Interviewer: A glutamate juts from a helix of our target, ATP:glycerol 3-phosphotransferase from Mesorhizobium sp., toward a nanobody's loops.

The target sequence, possibly a single domain, is: MSLGQVCAVGITNQRETTVVWDRNTGKPVCNAVVWQCRRSAPDCESLKAEGFGPYISDKTGLVIDAYFSATKIKWILDNIPGARRKAQQGELLFGTVDSWLIWNLSGGRAHVTDYTNASRTMLFDIDTLSWDCDLCRMFGIPEAMLPECLPSSHIYGTVASIPGLEILAGVPIARAAGDQHAALF

The starting nanobody is: EVQLVESGGGLVQPGGSLRLSCAASGRTISDYHMAWFRQAPGQEREFVAGISRSLGLTLYADSVRGRFTNSRDNSKNTLYLQMNSLRAEDTAVYYCAAASKIDDWKDITESQFDYWGQGTLVTVSS

Predicted complex (target, then binder):
Amino acid sequence: MSLGQVCAVGITNQRETTVVWDRNTGKPVCNAVVWQCRRSAPDCESLKAEGFGPYISDKTGLVIDAYFSATKIKWILDNIPGARRKAQQGELLFGTVDSWLIWNLSGGRAHVTDYTNASRTMLFDIDTLSWDCDLCRMFGIPEAMLPECLPSSHIYGTVASIPGLEILAGVPIARAAGDQHAALF
Amino acid sequence: EVQLVESGGGLVQPGGSLRLSCAASGRTISDYHMAWFRQAPGQEREFVAGISRSLGLTLYADSVRGRFTNSRDNSKNTLYLQMNSLRAEDTAVYYCAAASKIDDWKDITESQFDYWGQGTLVTVSS
């Protein structure tokens, strides 16, 4: 197969992982915390014990769990030196794996996710299909960190010129589609 | 028992700012969910802002979102309400309140709070 015949790059569903990175350098602020997905579990138990279960489920449809992004982002901003200041200054971005891949493939031009991934963050209002400003404020997460939410069947951007992937430069980035020639990531 | 004393009320013009304080004694405020309520003449007390006990999560009524900031300083055992962009409809007696348990933050009511201050008057008038 020749990569010169690729007409789109498809992004499939990934297991949710929380990545917070510097928009100017492209470097995550903390790699080890992402792999330690249960560090926010005590905060989740406190949320439940303190009566936030109904409040959060009414907006997000989710049961509080450390699996979801909100408490992981909060933990990172509270515990990584300088992270909260950088976030408040608009220097940090958040994403699940799909957003991280799209952002890197686009050379930093596209910071997007789809509604399915957004709904798994515990920051997204399932009735309005938008980030909930009250939840973001409650968890101390600046809205500037959040990707734009788009439909899964959308063209998210184009692949940048990346060393080792030059043949893909300019190819559209989309959710995987069955009938198109696409590279799956 | 925790005792709560509010201060910082006064007369301010529309668009102005004011900072309320709620000094606690007898118990530490970090043992409680803390909130500000207000009561305008002829109205029932309404929730304004809250801070959860353990995580310090903040919640706001729709009418004050983006204008008011609720915070606490555990070292001074004091709750603060920074009120910006004040409007005539913000005129009320403001009360500090504490609760040991809140079952549901979605529908916050005064009956969930066990301890109350005496109130401090805020008047927004041109």
């Amino acid at each position: 197969m020749s990569l010169g015949q690729v007409c789109a790059v498809g992004i499939t569903n990934q297991r949710e992982t929380t990545v917070v990175w510097d928009r100017n350098t492209g470097k995550p602020v903390c790699n080890a915390v992402v792999w330690q997905c249960r560090r926010s579990a005590p905060d989740c138990e406190s949320l439940k014990a303190e009566g936030f279960g109904p409040y959060i489920s009414d907006k997000t449809g989710l049961v509080i769990d450390a699996y979801f992004s909100a408490t992981k982002i909060k933990w990172i901003l509270d515990n990584i030196p300088g992270a909260r200041r950088k976030a408040q200054q608009g220097e940090l971005l958040f994403g699940t794996v799909d957003s991280w891949l799209i952002w890197n493939l686009s050379g930093g031009r596209a910071h997007v996710t789809d509604y399915t991934n957004a709904s798994r963050t515990m920051l997204f209002d399932i009735d309005t299909l938008s980030w909930d400003c009250d939840l973001c404020r409650m968890f101390g997460i600046p809205e500037a960190m959040l990707p734009e939410c788009l439909p899964s069947s959308h063209i998210y951007g184009t692949v940048a010129s990346i060393p080792g992937l030059e043949i893909l430069a300019g190819v559209p980035i989309a959710r995987a589609a069955g009938d198109q020639h696409a590279a799956l990531f | 028992e925790v005792q709560l004393v509010e201060s910082g009320g006064g007369l301010v013009q529309p668009g102005g700012s004011l900072r309320l304080s709620c000094a606690a004694s007898g118990r530490t405020i970090s043992d409680y969910h803390m909130a500000w309520f207000r009561q305008a003449p002829g109205q029932e007390r309404e929730f304004v802002a809250g801070i959860s006990r353990s995580l310090g999560l903040t919640l706001y009524a729709d009418s004050v979102r983006g204008r008011f900031t609720n915070s606490r300083d555990n070292s001074k055992n004091t709750l603060y309400l920074q009120m910006n962009s004040l409007r005539a409809e913000d005129t009320a007696v403001y009360y500090c309140a504490a609760a040991s348990k809140i079952d549901d933050w979605k529908d916050i009511t005064e009956s969930q709070f066990d301890y109350w201050g005496q109130g401090t008057l805020v008047t927004v008038s041109s």

Designer: That is target E50. Numbering runs sequentially along each chain, not by an antibody scheme. Every structure and outcome here is computed, with nothing measured in a lab.

Interviewer: In the binder's CDR3, D104 rests against target P54. What does D104->V do?

Designer: It is disfavored by the calculation. No reliable pose emerges, so the contacts cannot say why.

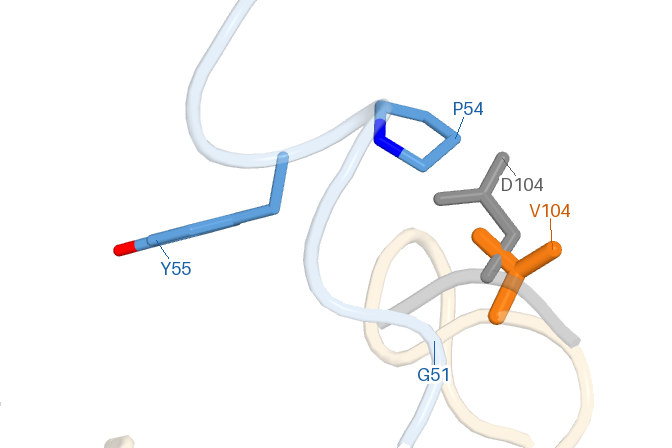
D104->V near target G51, P54 and Y55, with the old side chain gray, the new one orange and target residues blue. The close-ups each come from a single predicted structure, whose polar contacts are dashed; the description keeps to bonds found in a majority of the models.

Interviewer: In CDR2, L57 lies against target F52 and M138. What about L57->G?

Designer: That is predicted to be damaging. Glycine only grazes target R137 and M138, and neighboring contacts shift. Leucine probably supplies bulk that this hydrophobic patch needs.

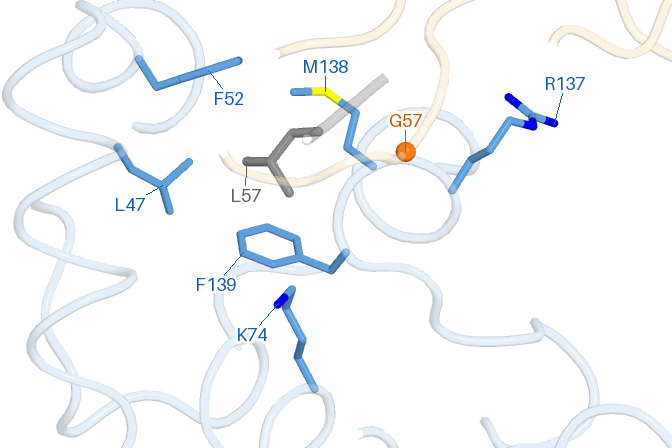
L57->G near target F52, R137 and M138.

Interviewer: W105 in CDR3 covers target G51 and F52 and hydrogen-bonds to the backbones of E50 and G51. How does W105->D fare?

Designer: The calculation strongly disfavors it and finds no convincing placement. A small, charged side chain is presumably a poor substitute for a broad ring on this nonpolar surface.

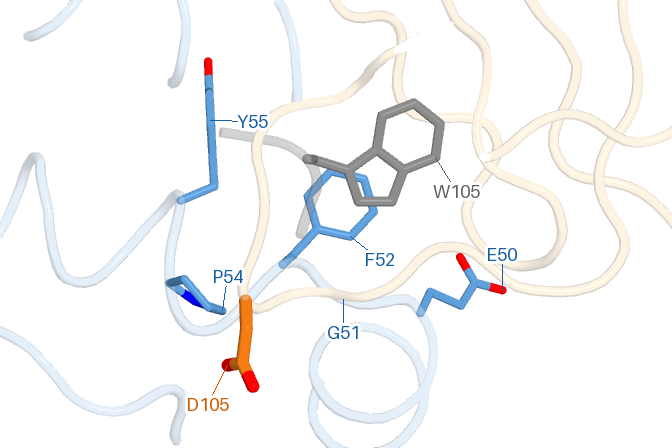
W105->D laid onto the earlier design's pose, near target E50, G51 and F52.

Interviewer: In CDR2, L55 touches target S46 and L47, while L59 touches target F52, Y55 and M138. And L55->H + L59->F?

Designer: The pair is disfavored, so the starting design remains the running best. The pose is uncertain. Histidine's polarity or phenylalanine's size could be responsible, but their effects cannot be separated.

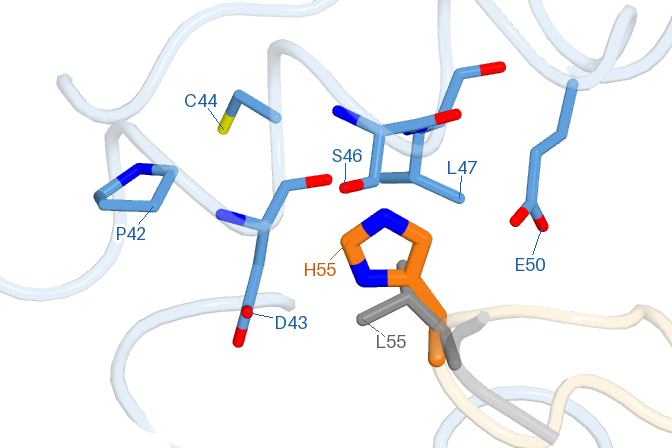
L55->H laid onto the earlier design's pose, near target D43, S46 and L47.

Interviewer: In CDR3, I102 skims target E50 and G51, and D103 skims G51. What comes of I102->P + D103->V?

Designer: This variant is predicted to be advantageous and becomes the running best. Both new residues brush target E50 and G51, with proline also reaching A49. Some contacts disappear, including binder W105's backbone bond to target G51, so the contacts don't explain the gain. A stiffer loop or less negative charge near target E50 might.

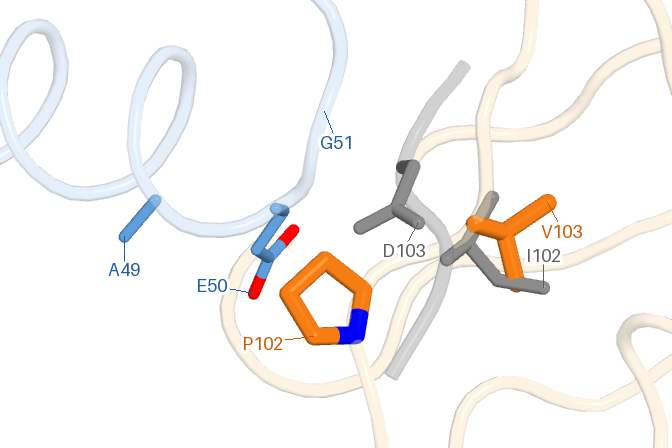
I102->P + D103->V near target A49, E50 and G51.

Interviewer: Binder L59 now meets target F52 and Y55. K106, in CDR3, lies along target P54, Y55 and D58, forming a salt bridge with that aspartate. What about L59->S + K106->Q?

Designer: Together they are predicted to be severely damaging, and no trustworthy pose remains. Losing hydrophobic cover, the charge pair or both is the likely cause.

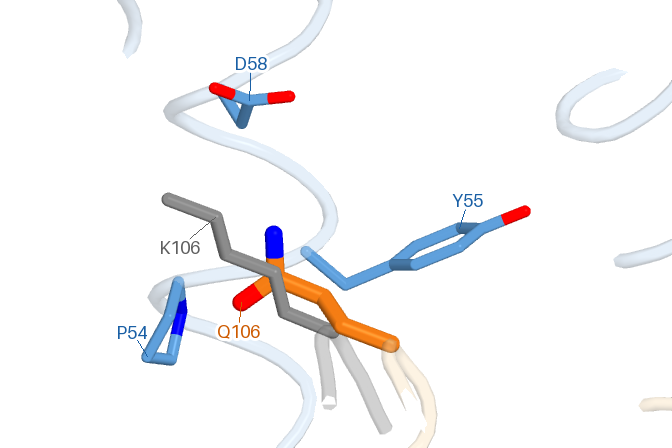
K106->Q near target P54, Y55 and D58.

Interviewer: Suppose that same lysine changes alone, as K106->F?

Designer: The calculation disfavors it. Phenylalanine still contacts target P54, Y55 and D58 but cannot form the salt bridge, which suggests that the positive charge matters beyond packing.

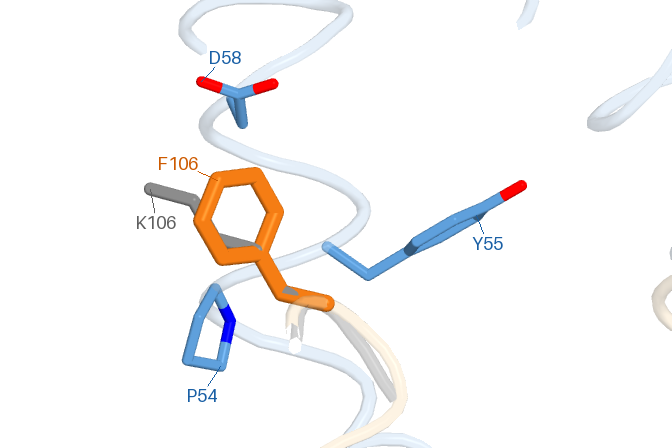
K106->F near target P54, Y55 and D58.

Interviewer: S52 in CDR2 hydrogen-bonds to target E50 and touches target F52. What happens with S52->I?

Designer: It is heavily disfavored, with no dependable pose. Isoleucine removes the hydroxyl and adds branched bulk where there may be little room.

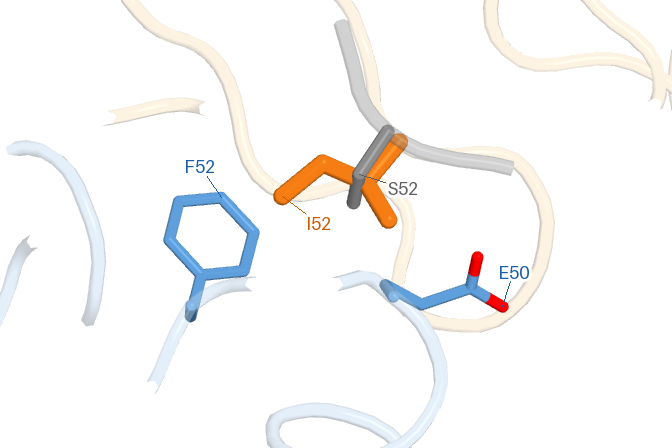
S52->I near target E50 and F52.

Interviewer: Binder W105 still covers target G51 and F52 and bonds to the E50 backbone. How about W105->G?

Designer: The predicted damage is large, and the binder's placement becomes unclear. Since glycine and aspartate both fare badly, losing the tryptophan ring seems a better explanation than gaining a charge.

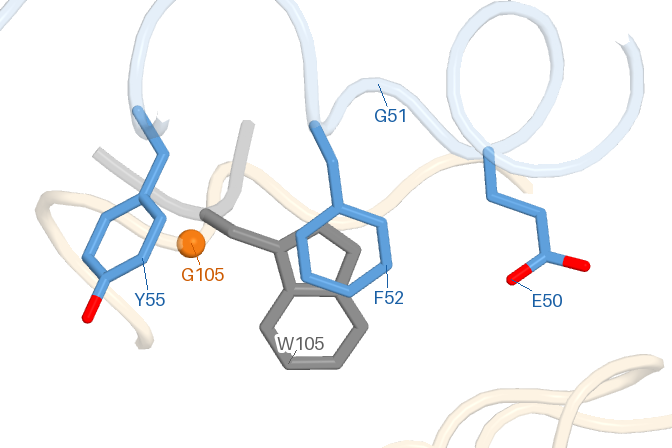
W105->G near target E50, G51, F52 and Y55.

Interviewer: Over in CDR1, H33 leans on target E50. What does H33->F give?

Designer: It is favored by the calculation and joins the running best. Phenylalanine itself hardly reaches E50, but CDR2 rearranges. Binder R53 gains packing and a backbone hydrogen bond with target E50, and binder S54 reaches target D43. Binder S52 and S54 each lose a hydrogen bond to E50, and S52 leaves target F52. The benefit may therefore be indirect.

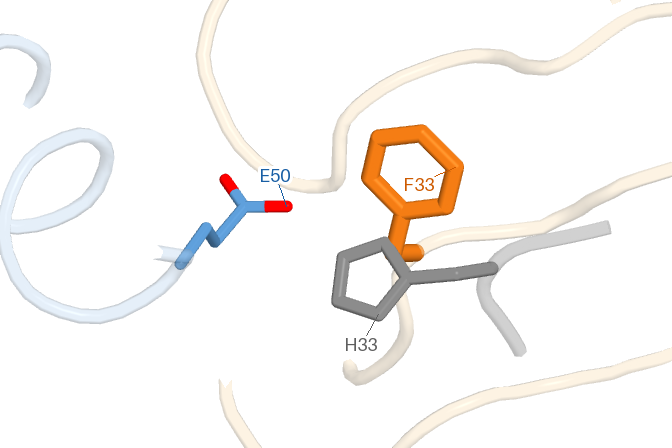
H33->F near target E50.

Interviewer: Binder P102 lightly brushes target A49, E50 and G51. What if it reverts, P102->I?

Designer: The swap is predicted to be tolerated, with no real change, and the running best keeps proline. Isoleucine settles against target E50, and binder R53 gains a salt bridge to that glutamate. Proline looks dispensable here, hinting that D103->V drove the earlier gain, though the background now differs.

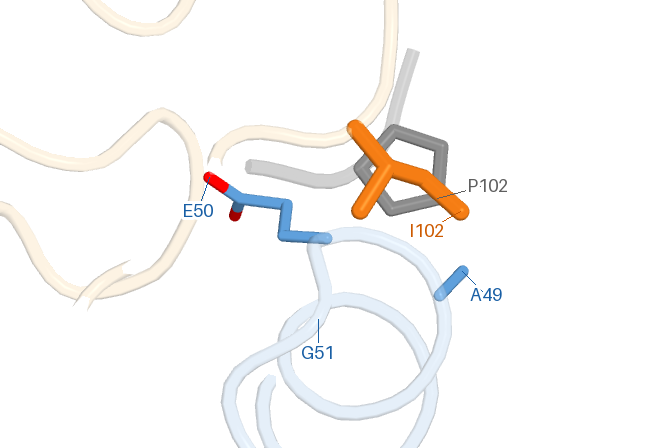
P102->I near target A49, E50 and G51.

Interviewer: S54 in CDR2 contacts target D43, S46 and L47, with a hydrogen bond to S46 and a backbone bond to E50. And S54->T?

Designer: The calculation is essentially indifferent, so serine stays. Threonine keeps those contacts and adds a hydrogen bond to target E50, while binder V103 loses its backbone bond there. The gains and losses may cancel.

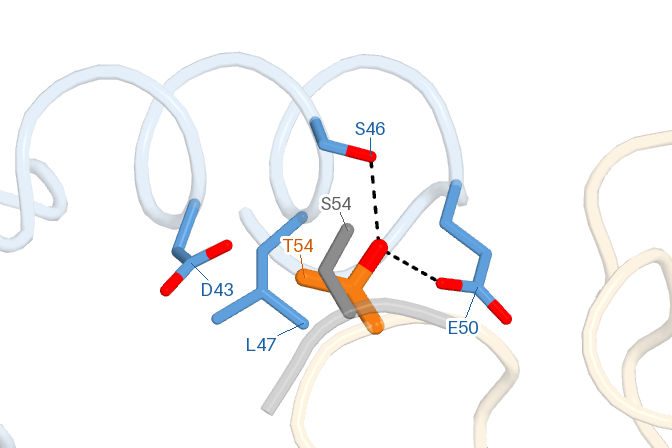
S54->T near target D43, S46, L47 and E50.

Interviewer: From the same serine and contacts, what about S54->G?

Designer: That is predicted to be advantageous and is carried forward. Glycine keeps only the backbone bond to target E50, while binder F33 now presses on E50 and binder R53 on target S46. Since threonine is tolerated, crowding is an unlikely explanation. Glycine's flexibility may instead let its neighbors settle closer.

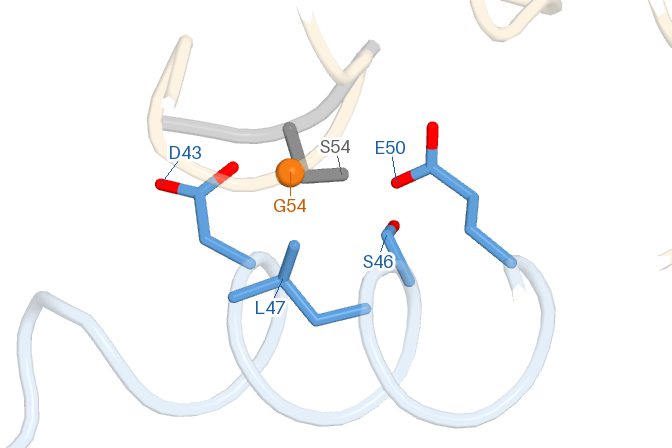
S54->G near target D43, S46, L47 and E50.

Interviewer: Binder S52 now just grazes target L47 and E50. Binder L55 nestles against target D43, L47 and K74, with backbone hydrogen bonds to D43 and K74. How does S52->N + L55->R do?

Designer: It is strongly disfavored and yields no credible pose. Arginine might be repelled by target K74, or asparagine might crowd the loop, but neither swap is isolated.

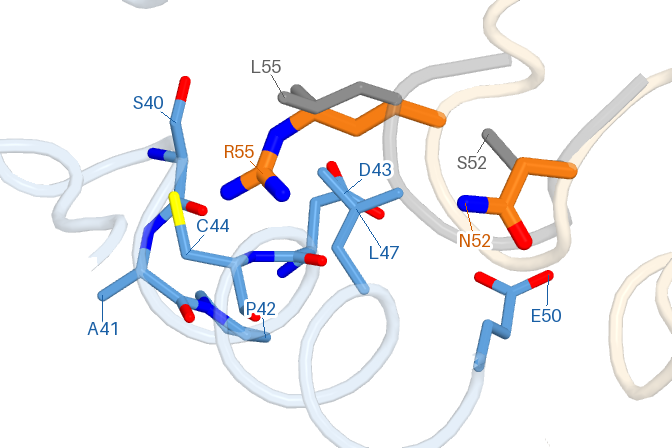
S52->N + L55->R laid onto the earlier design's pose, near target D43, L47 and E50.

Interviewer: Binder F33 sits against target E50, and binder S52 still grazes target L47 and E50. What of F33->L + S52->K?

Designer: This pair is predicted to be highly damaging, with the pose unresolved. Every variant that enlarges binder position 52 fares badly, which suggests tight space, although losing the aromatic ring may contribute here.

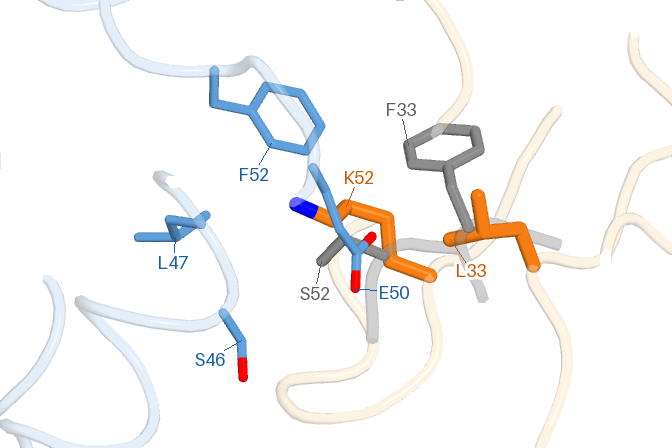
F33->L + S52->K near target S46, L47, E50 and F52.

Interviewer: Which design comes out best overall?

Designer: The one carrying H33->F + S54->G + I102->P + D103->V. The calculation favors it far above the start and models its interface with confidence.

Its sequence is: EVQLVESGGGLVQPGGSLRLSCAASGRTISDYFMAWFRQAPGQEREFVAGISRGLGLTLYADSVRGRFTNSRDNSKNTLYLQMNSLRAEDTAVYYCAAASKPVDWKDITESQFDYWGQGTLVTVSS

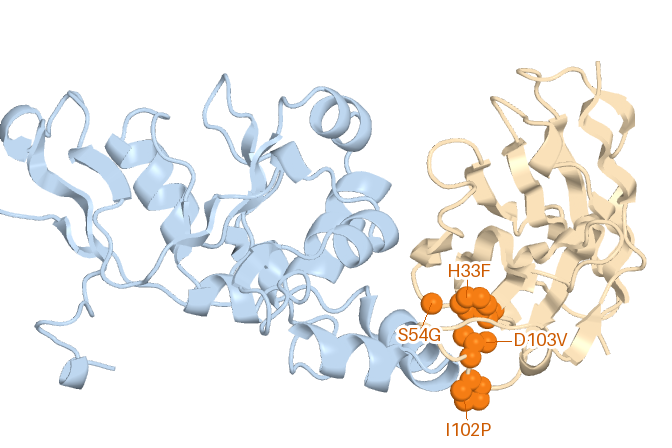
The whole final complex, with the target pale blue, the binder pale orange and side chains that differ from the start as orange spheres.

Interviewer: So what does this target want from a binder?

Designer: The predictions favor surrounding target E50 with backbone hydrogen bonds, here involving binder R53, G54 and V103, with F33 alongside. Next to that, they favor hydrophobic cover. Binder W105 spreads over target L47, G51, F52, Y55 and M138 while bonding to the E50 backbone, and binder leucines 55, 57 and 59 collectively cover target L47, F52, M138 and F139. Binder T58 pairs its backbone with target M138, and a positive side chain at binder 106 complements target D58.

On the binder, they also favor keeping 52 small and using glycine at 54, while 102 accepts proline or isoleucine. They argue against removing the ring at 105, stripping the side chain from 57, losing the charge at 106 or putting valine at 104. Replacing the leucines at 55 and 59 also looks risky, though that evidence comes only from paired swaps.